Client: How does a small protein grip a surface where greasy aromatic and aliphatic side chains lie among positive charges? That is the problem at my site on a DinB family protein from Flavobacteriales.

The target sequence is: MPLLQQIEFLEKVIPSANKINLSVSDKRVDWHIDHSLKVIIYTSKALIASNPEDYKWKFNKWRFIIFIKGSFPRGKAKAPKRVTPKEIITTTEIQEQLAEAKELVINLKNLPKKSNFEHPIFGMLKRDKSITFIGMHTQHHINIINDILKV

The starting design, a 70-residue minibinder, is: MTKEEALELIKKAMELDDEEEAYKLLSKVINYFGLPFVVYIMSGGNPDDEEKMKKLREAKTPEEKLKVLD

Co-folded model of the target and the binder:
Amino acid sequence: MPLLQQIEFLEKVIPSANKINLSVSDKRVDWHIDHSLKVIIYTSKALIASNPEDYKWKFNKWRFIIFIKGSFPRGKAKAPKRVTPKEIITTTEIQEQLAEAKELVINLKNLPKKSNFEHPIFGMLKRDKSITFIGMHTQHHINIINDILKV
Amino acid sequence: MTKEEALELIKKAMELDDEEEAYKLLSKVINYFGLPFVVYIMSGGNPDDEEKMKKLREAKTPEEKLKVLD
């Protein structure tokens, strides 16, 4: 699914921002929205700022396993601080991040193929793998949001 | 394909600096032994979730070897 449709889903669930279901996640819906948007924005900006000539592929077993599976396991990875939501998450901040994320993702495919992003677990990802990473990561949190709201 | 051949192909793939060539080698093993086998080898086999990767599911193929790989 295109990243834009995922971002639009995150926008649609803003009215449920304060909902929580502890049997599914110890975070509210707004945490998942904000975290997803931070990852989209951070990764997109890293790709834009990267030098394609710096890209070097190295084998990474977790990248191989997870990208073949196509989904992230729940509760296994911790969010890095740079993409961890603040304690208080405002609707204004979410709306600003939505607008920025939408603008950034539209142009990702126009970047050089070897634009790159260094992931702390998966290593260096070039353009298309980074787009796939954002898609899988965002879908992971969308699935959690849907499970929170199914009560 | 023998167990030793599969292990060597996986090892070579993990050492290559060319993504397409690495995935070519892995595909040979995947086509013969299945993806669960390759994942098991790469994971070291130790914290295999006894939740089982049910290598039993693939109980057919060079069957015994999947089991021998503990």

Consultant: The target offers W57 and F59 on a loop and W62, F64, I65 and I68 on a helix, with K61, R63, K126 and K129 nearby. Covering nonpolar groups is generally favorable, while burying a charge without a partner is costly. All the structures and outcomes here come from computation, with no experimental measurement. Each mutant is compared with the parent sequence, meaning the best design so far.

Client: In the binder's second helix, A22 rests against the target's W57, while I30 has no steady partner. Do A to K at position 22 and I to Y at position 30 improve complementarity?

Consultant: No, predicted binding worsens sharply, and the parent sequence stays. The mutant has no reliable placement on the target. Lysine may be too long for the space beside W57, though the tyrosine could share the blame.

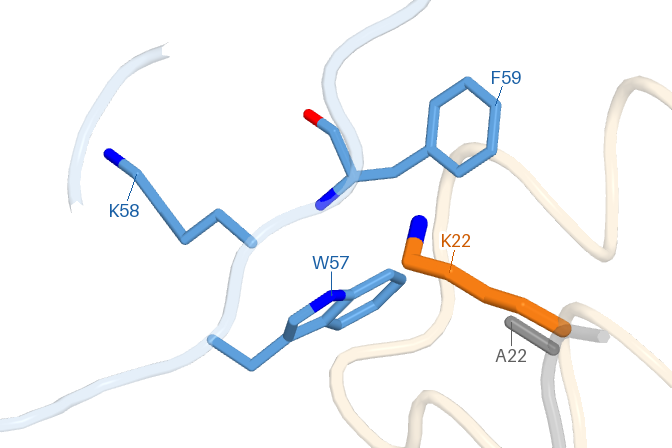
A to K at position 22, overlaid on the earlier pose, with the old side chain gray, the new one orange and target residues W57, K58 and F59 blue. Here and below, any dashes link polar atoms that lie close in one sampled model; the discussion ignores those that don't recur across predictions.

Client: The binder's L26, on the same helix, lies against the target's F59 and F64. Say we engineer L to A at position 26. Gain, loss, or no real change?

Consultant: A large predicted loss, so leucine stays. No dependable complex emerges. Alanine probably cannot reach the two rings, leaving a hollow in the nonpolar interface.

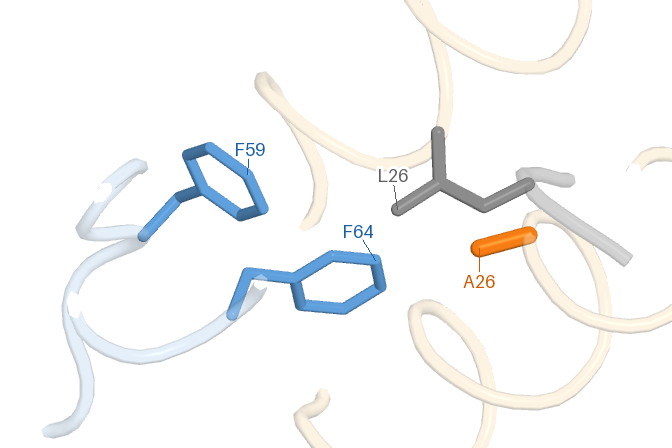
L to A at position 26, beside target residues F59 and F64.

Client: Also in helix 2, E19 touches the target's W57, and Y23 touches W57 and F64. What would you expect from E to R at position 19 with Y to R at position 23?

Consultant: Expect much weaker binding, likely, so neither is kept. The bound arrangement becomes uncertain. Added positive charges near the target's K126 and K129 could be repelled, and the tyrosine ring is lost too.

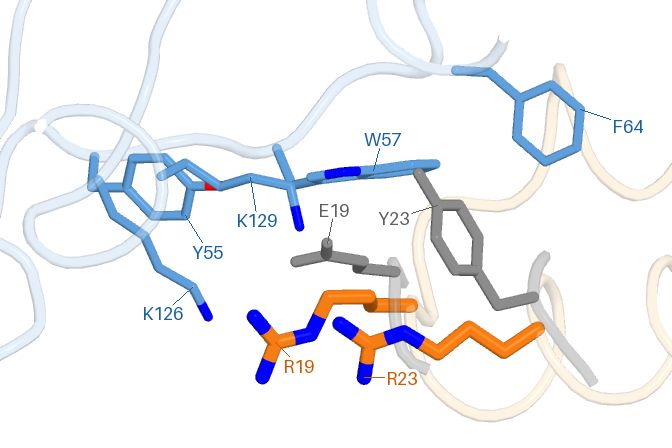
E to R at position 19 and Y to R at position 23, overlaid on the earlier pose near target residues W57, F64, K126 and K129.

Client: In binder helix 3, M42 meets the target's F59 and F64, and S43 grazes I65. Do M to L at position 42 and S to T at position 43 improve the fit?

Consultant: Yes, predicted binding improves, and this mutant becomes the parent sequence. L42 keeps F59 and F64 and adds the target's K61, while T43 settles against W62. Leucine's branched shape and threonine's extra methyl may cover the target helix better, but their contributions cannot be separated.

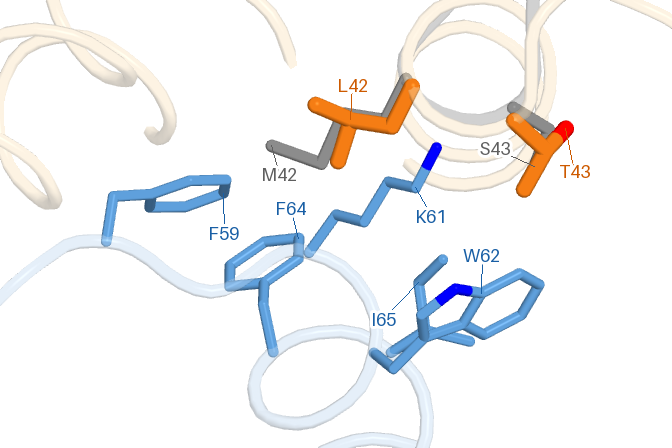
M to L at position 42 and S to T at position 43, with target residues F59, K61, W62, F64 and I65.

Client: The binder's loop residue D18 skims the target's W57. E19 leans on that ring and now forms a salt bridge with the target's K126. Say we make D to F at position 18 and E to N at position 19. Gain, loss, or neither?

Consultant: A large loss is predicted, and both are dropped. There is no trustworthy pose to inspect. Neutral asparagine cannot form the salt bridge, and removing both acids probably reduces attraction to this basic patch.

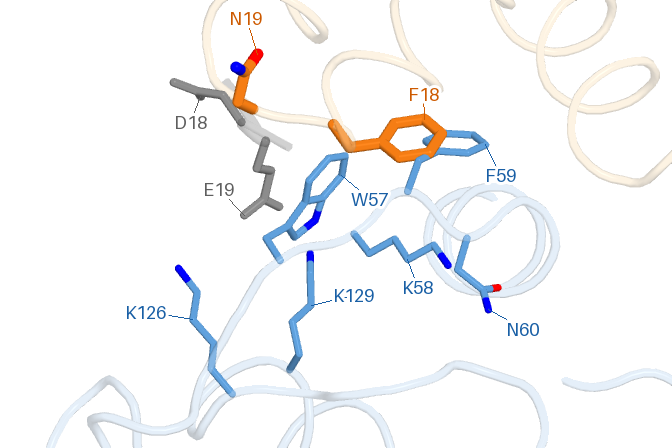
D to F at position 18 and E to N at position 19, overlaid on the earlier pose near target residues W57, K126 and K129.

Client: In the parent sequence, Y23 contacts the target's F64, and T43 its W62. What would you expect from Y to I at position 23 and T to I at position 43?

Consultant: Expect roughly unchanged binding, so the parent sequence stands. I23 makes no steady contact, while I43 still meets W62. The tyrosine contact may be dispensable, unless the two mutations offset each other.

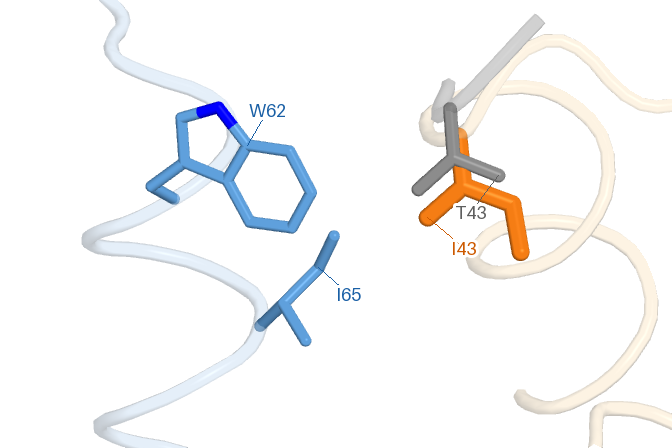
T to I at position 43, beside target residues W62 and I65.

Client: In the binder's loop, L16 brushes the target's W57 and F59, and D18 brushes W57. Do L to F at position 16 and D to S at position 18 improve complementarity?

Consultant: No, predicted binding is about the same, and neither is adopted. Both new residues only graze W57, and the binder's E19 switches its salt bridge from the target's K126 to K129. These loop positions seem peripheral, and either lysine may serve as a partner.

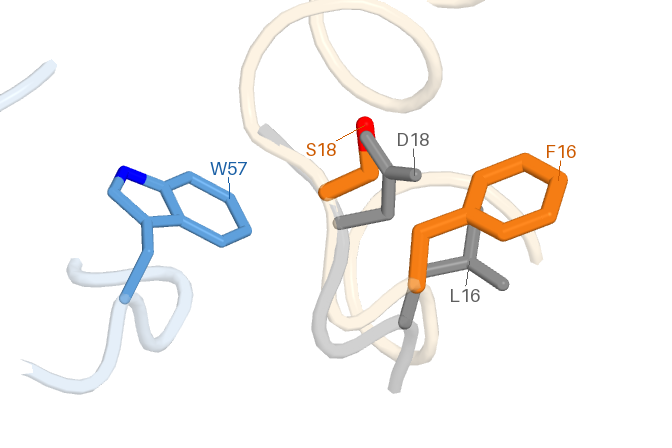
L to F at position 16 and D to S at position 18, beside target residue W57.

Client: The binder's I30 now lightly touches the target's F64, and L42 nestles against F59, K61 and F64. Say we introduce I to F at position 30 and L to R at position 42. Gain, loss, or no real change?

Consultant: Loss, and a large one in the prediction, so we discard both. The mutant finds no convincing position. Arginine would put a positive charge among nonpolar rings and beside K61, a plausible cause, although the bulkier F30 may contribute.

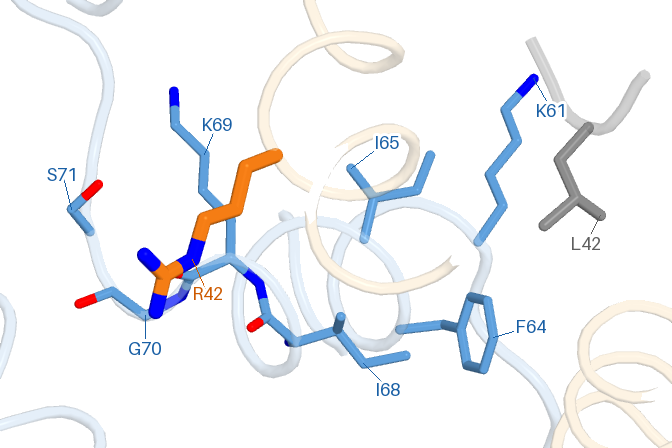
L to R at position 42, overlaid on the earlier pose near target residues K61, F64, I65 and I68.

Client: What would you expect from D to I at position 17 with L to E at position 42? The binder's loop residue D17 just reaches the target's W57, and L42 sits against F59, K61 and F64.

Consultant: Expect far weaker binding, with the parent sequence retained. Again the complex is poorly defined. Mutants with either charge at 42 fare badly, suggesting a need for nonpolar packing despite the nearby lysine, though each carries a second mutation.

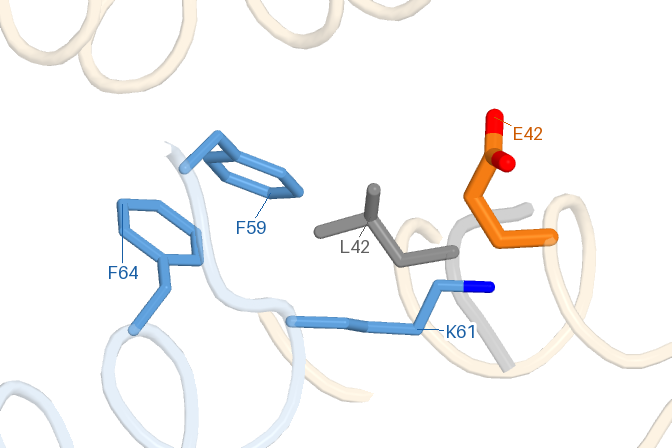
L to E at position 42, with target residues F59, K61 and F64.

Client: The binder's E19 lies against the target's W57 and pairs with K126. Does E to G at position 19 alone improve the interface?

Consultant: No, computed binding is far worse, and glutamate stays. No reliable pose remains. Glycine gives up both the packing and the charge, and it may also loosen helix 2.

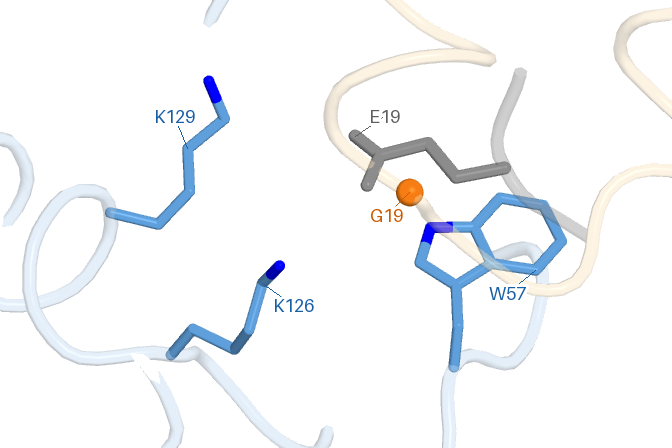
E to G at position 19, with target residues W57, K126 and K129.

Client: Say we combine E to K at position 19 with I to A at position 30, replacing the binder's partner for W57 and K126 and its faint touch on F64. Gain, loss, or neither?

Consultant: A large predicted loss, so neither carries forward. The binder's placement is unresolved. Lysine keeps a long chain but reverses the charge facing the target's lysines, which could suffice without any effect from A30.

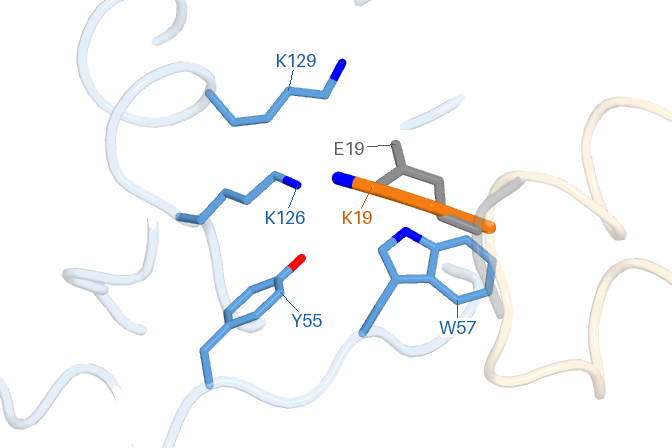
E to K at position 19, overlaid on the earlier pose near target residues Y55, W57, K126 and K129.

Client: What would you expect from E to R at position 19 by itself, where the glutamate meets the target's W57 and K126?

Consultant: Expect much weaker binding, likely, and no change of parent sequence. The complex cannot be modelled with confidence. Arginine suits helices and can stack on tryptophan, so this result points toward the negative charge as what matters.

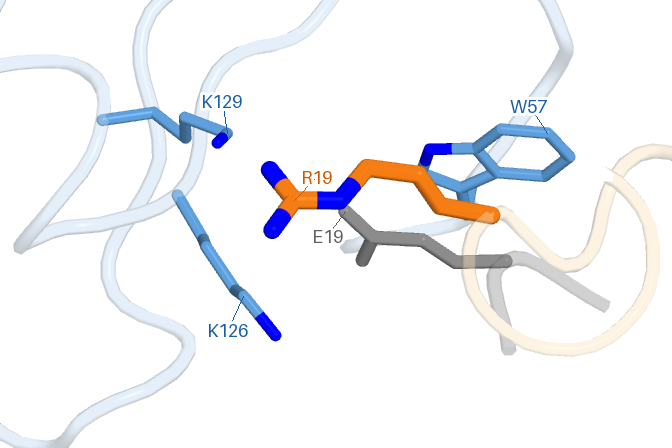
E to R at position 19, overlaid on the earlier pose near target residues W57, K126 and K129.

Client: The binder's D18 is at the fringe of the target's W57, while E19 engages W57 and K126. Do D to E at position 18 and E to K at position 19 improve complementarity?

Consultant: No, predicted binding falls steeply, and both are set aside. No credible pose appears. An acid next door apparently cannot compensate for a reversed charge at 19.

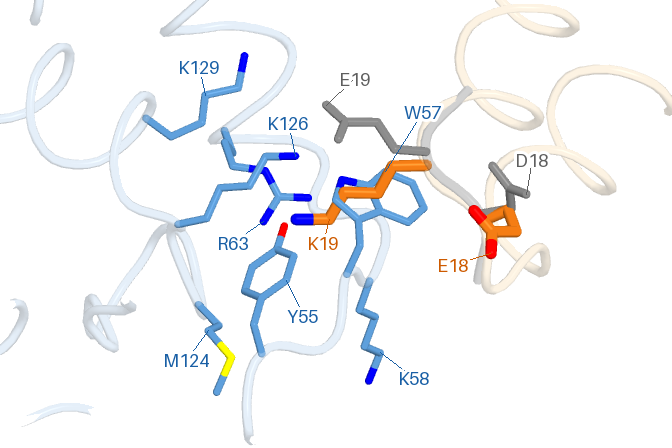
D to E at position 18 and E to K at position 19, overlaid on the earlier pose near target residues W57, K58, K126 and K129.

Client: L66, in binder helix 5, has no steady contact with the target. Say we engineer L to Q at position 66. Gain, loss, or no real change?

Consultant: A predicted gain, and Q66 joins the parent sequence. Glutamine makes no steady target contact either, so the contacts don't explain this result.

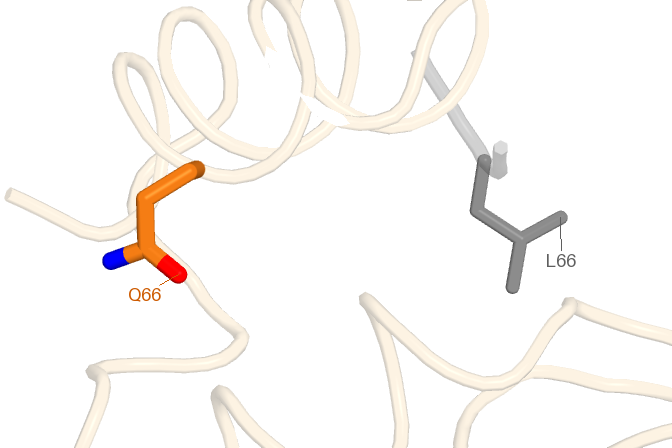
L to Q at position 66, with the old binder overlaid on the new pose and no target residue close enough to draw.

Client: The binder's E19 and A22 both touch the target's W57, with E19 also bridging to K126. What would you expect from E to V at position 19 and A to M at position 22?

Consultant: Expect far weaker binding, so both are rejected. The mutant lacks a dependable bound structure. Extra nonpolar surface apparently cannot replace the salt bridge, and methionine may crowd the tryptophan.

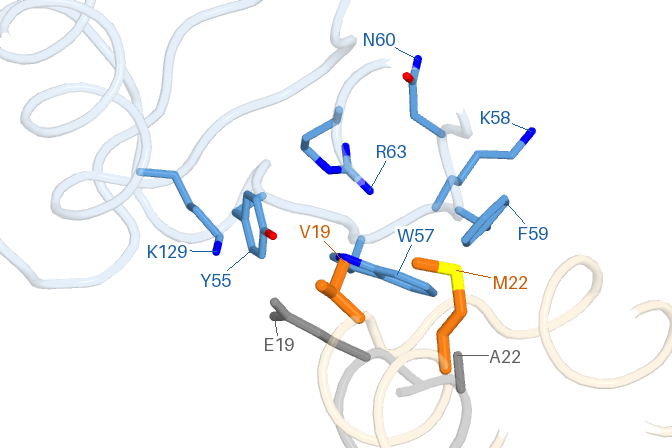
E to V at position 19 and A to M at position 22, overlaid on the earlier pose near target residues W57, F59 and K129.

Client: The binder's Y23 meets the target's F64, and L35 in helix 3 meets I68. Do Y to H at position 23 and L to P at position 35 improve the fit?

Consultant: No, modelled binding worsens, and the parent sequence holds. H23 has no steady contact, while P35 still touches I68. Elsewhere, the binder's E19 gains a hydrogen bond to the target's Y55, and its I30 settles onto F64. Losing the position 23 contact was tolerated earlier, so proline's restricted backbone or smaller surface may be responsible, though histidine isn't excluded.

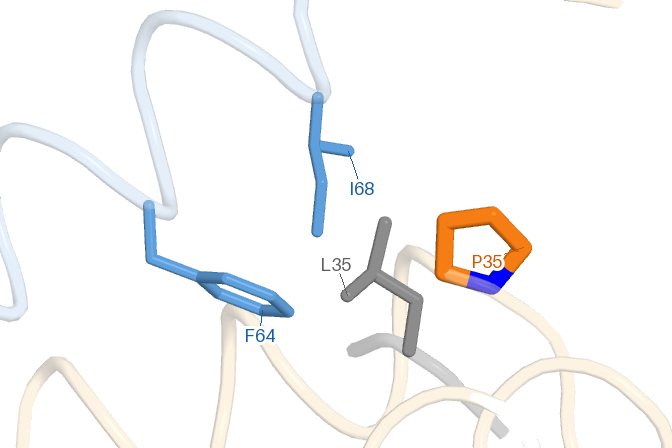
L to P at position 35, with target residues F64 and I68.

Client: In helix 3, V39 rests on the target's I65, and L42 on F59, K61 and F64. Say we make V to I at position 39 and L to F at position 42. Gain, loss, or neither?

Consultant: A predicted loss, so neither is kept. F42 retains leucine's partners and adds I65 and a backbone hydrogen bond to K61, but I39 only skims I65. The two enlarged side chains may compete for room, so added contacts need not mean a better fit.

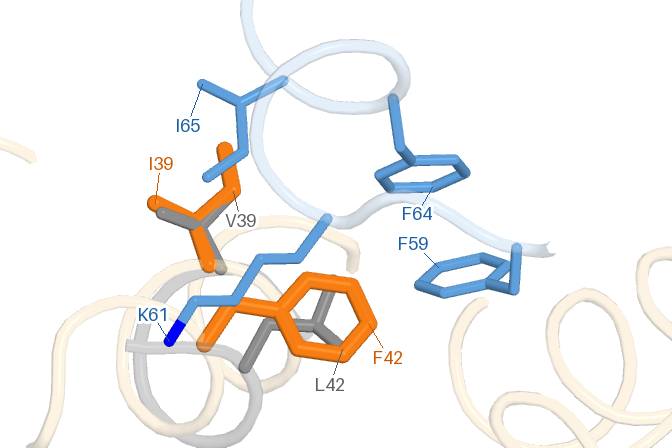
V to I at position 39 and L to F at position 42, with target residues F59, K61, F64 and I65.

Client: The binder's L26 and L42 share the target's F59 and F64, and L42 also reaches K61. What would you expect from L to M at position 26 and L to V at position 42?

Consultant: Expect weaker binding, likely, so both leucines stay. M26 keeps F59, and V42 keeps F59 and K61, but both lose F64. The binder's T43 also loses the target's W62. Poorer coverage of those rings is the probable cost.

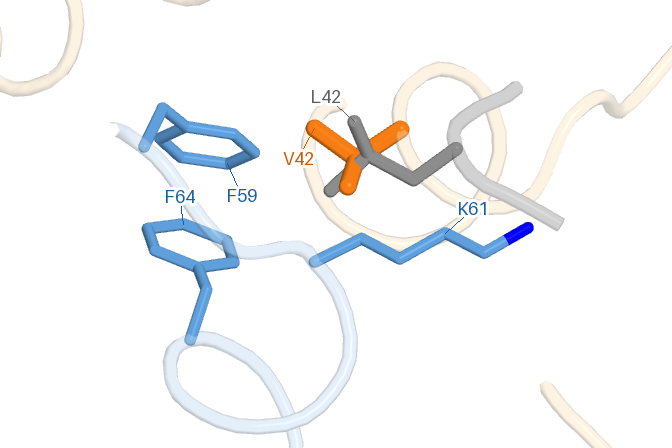
L to V at position 42, with target residues F59, K61 and F64.

Client: The binder's D18 grazes the target's W57, and A22 sits against it. Do D to N at position 18 and A to S at position 22 improve complementarity?

Consultant: Yes, predicted binding improves, and both enter the parent sequence. N18 still grazes W57 and S22 still sits against it, so the contacts offer no clear explanation. Serine is presumably small enough to fit beside the ring, but neither mutation can be credited alone.

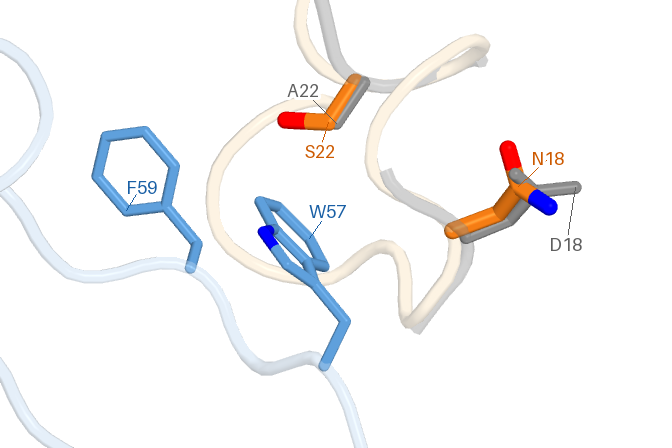
D to N at position 18 and A to S at position 22, with target residues W57 and F59.

Client: Which design comes out best overall?

Consultant: The predictions favor this sequence: MTKEEALELIKKAMELDNEEESYKLLSKVINYFGLPFVVYILTGGNPDDEEKMKKLREAKTPEEKQKVLD

It carries D to N at position 18, A to S at position 22, M to L at position 42, S to T at position 43 and L to Q at position 66. Its predicted binding is far better than the starting design's, and its interface is modelled with confidence. There, E19 forms salt bridges with the target's K126 and K129, while L42 contacts F59, K61, F64 and I65 and makes a backbone hydrogen bond to K61.

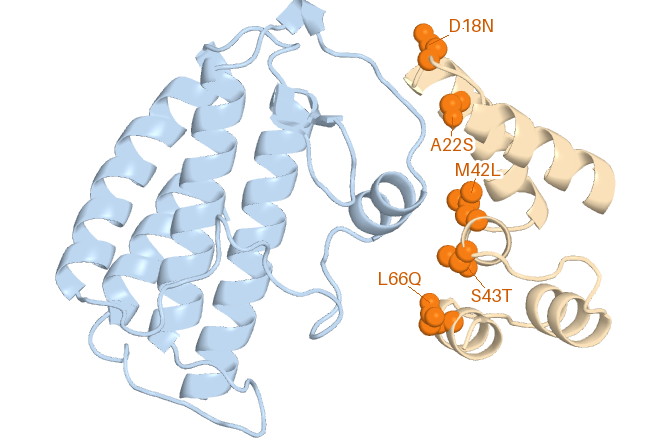
The whole final complex, with the target pale blue, the binder pale orange and side chains that differ from the start as orange spheres.

Client: So what does this target want from a binder?

Consultant: The predictions favor a close-fitting nonpolar face with an acid at its edge. The clearest evidence, from single mutations, supports glutamate at binder position 19, against the target's W57 and lysines, and leucine at 26, across F59 and F64. Paired mutations suggest leucine at 42 and a small residue, serine or alanine, at 22.

Around these, binder M14 covers target F59, Y23 covers W57 and F64, L35 meets I68, V39 meets I65, and T43 meets W62. Position 14 is untested, while 23 and 43 tolerate isoleucine together, and loop positions 16 and 18 allow some variety.

The predictions argue against removing or reversing the charge at 19 and against trimming 26 to alanine. With less certainty, because the mutations come in pairs, they also disfavor a charge at 42, long side chains at 22, proline at 35, enlarging 39 and 42 together, and any repacking that takes both 26 and 42 off the target's F64.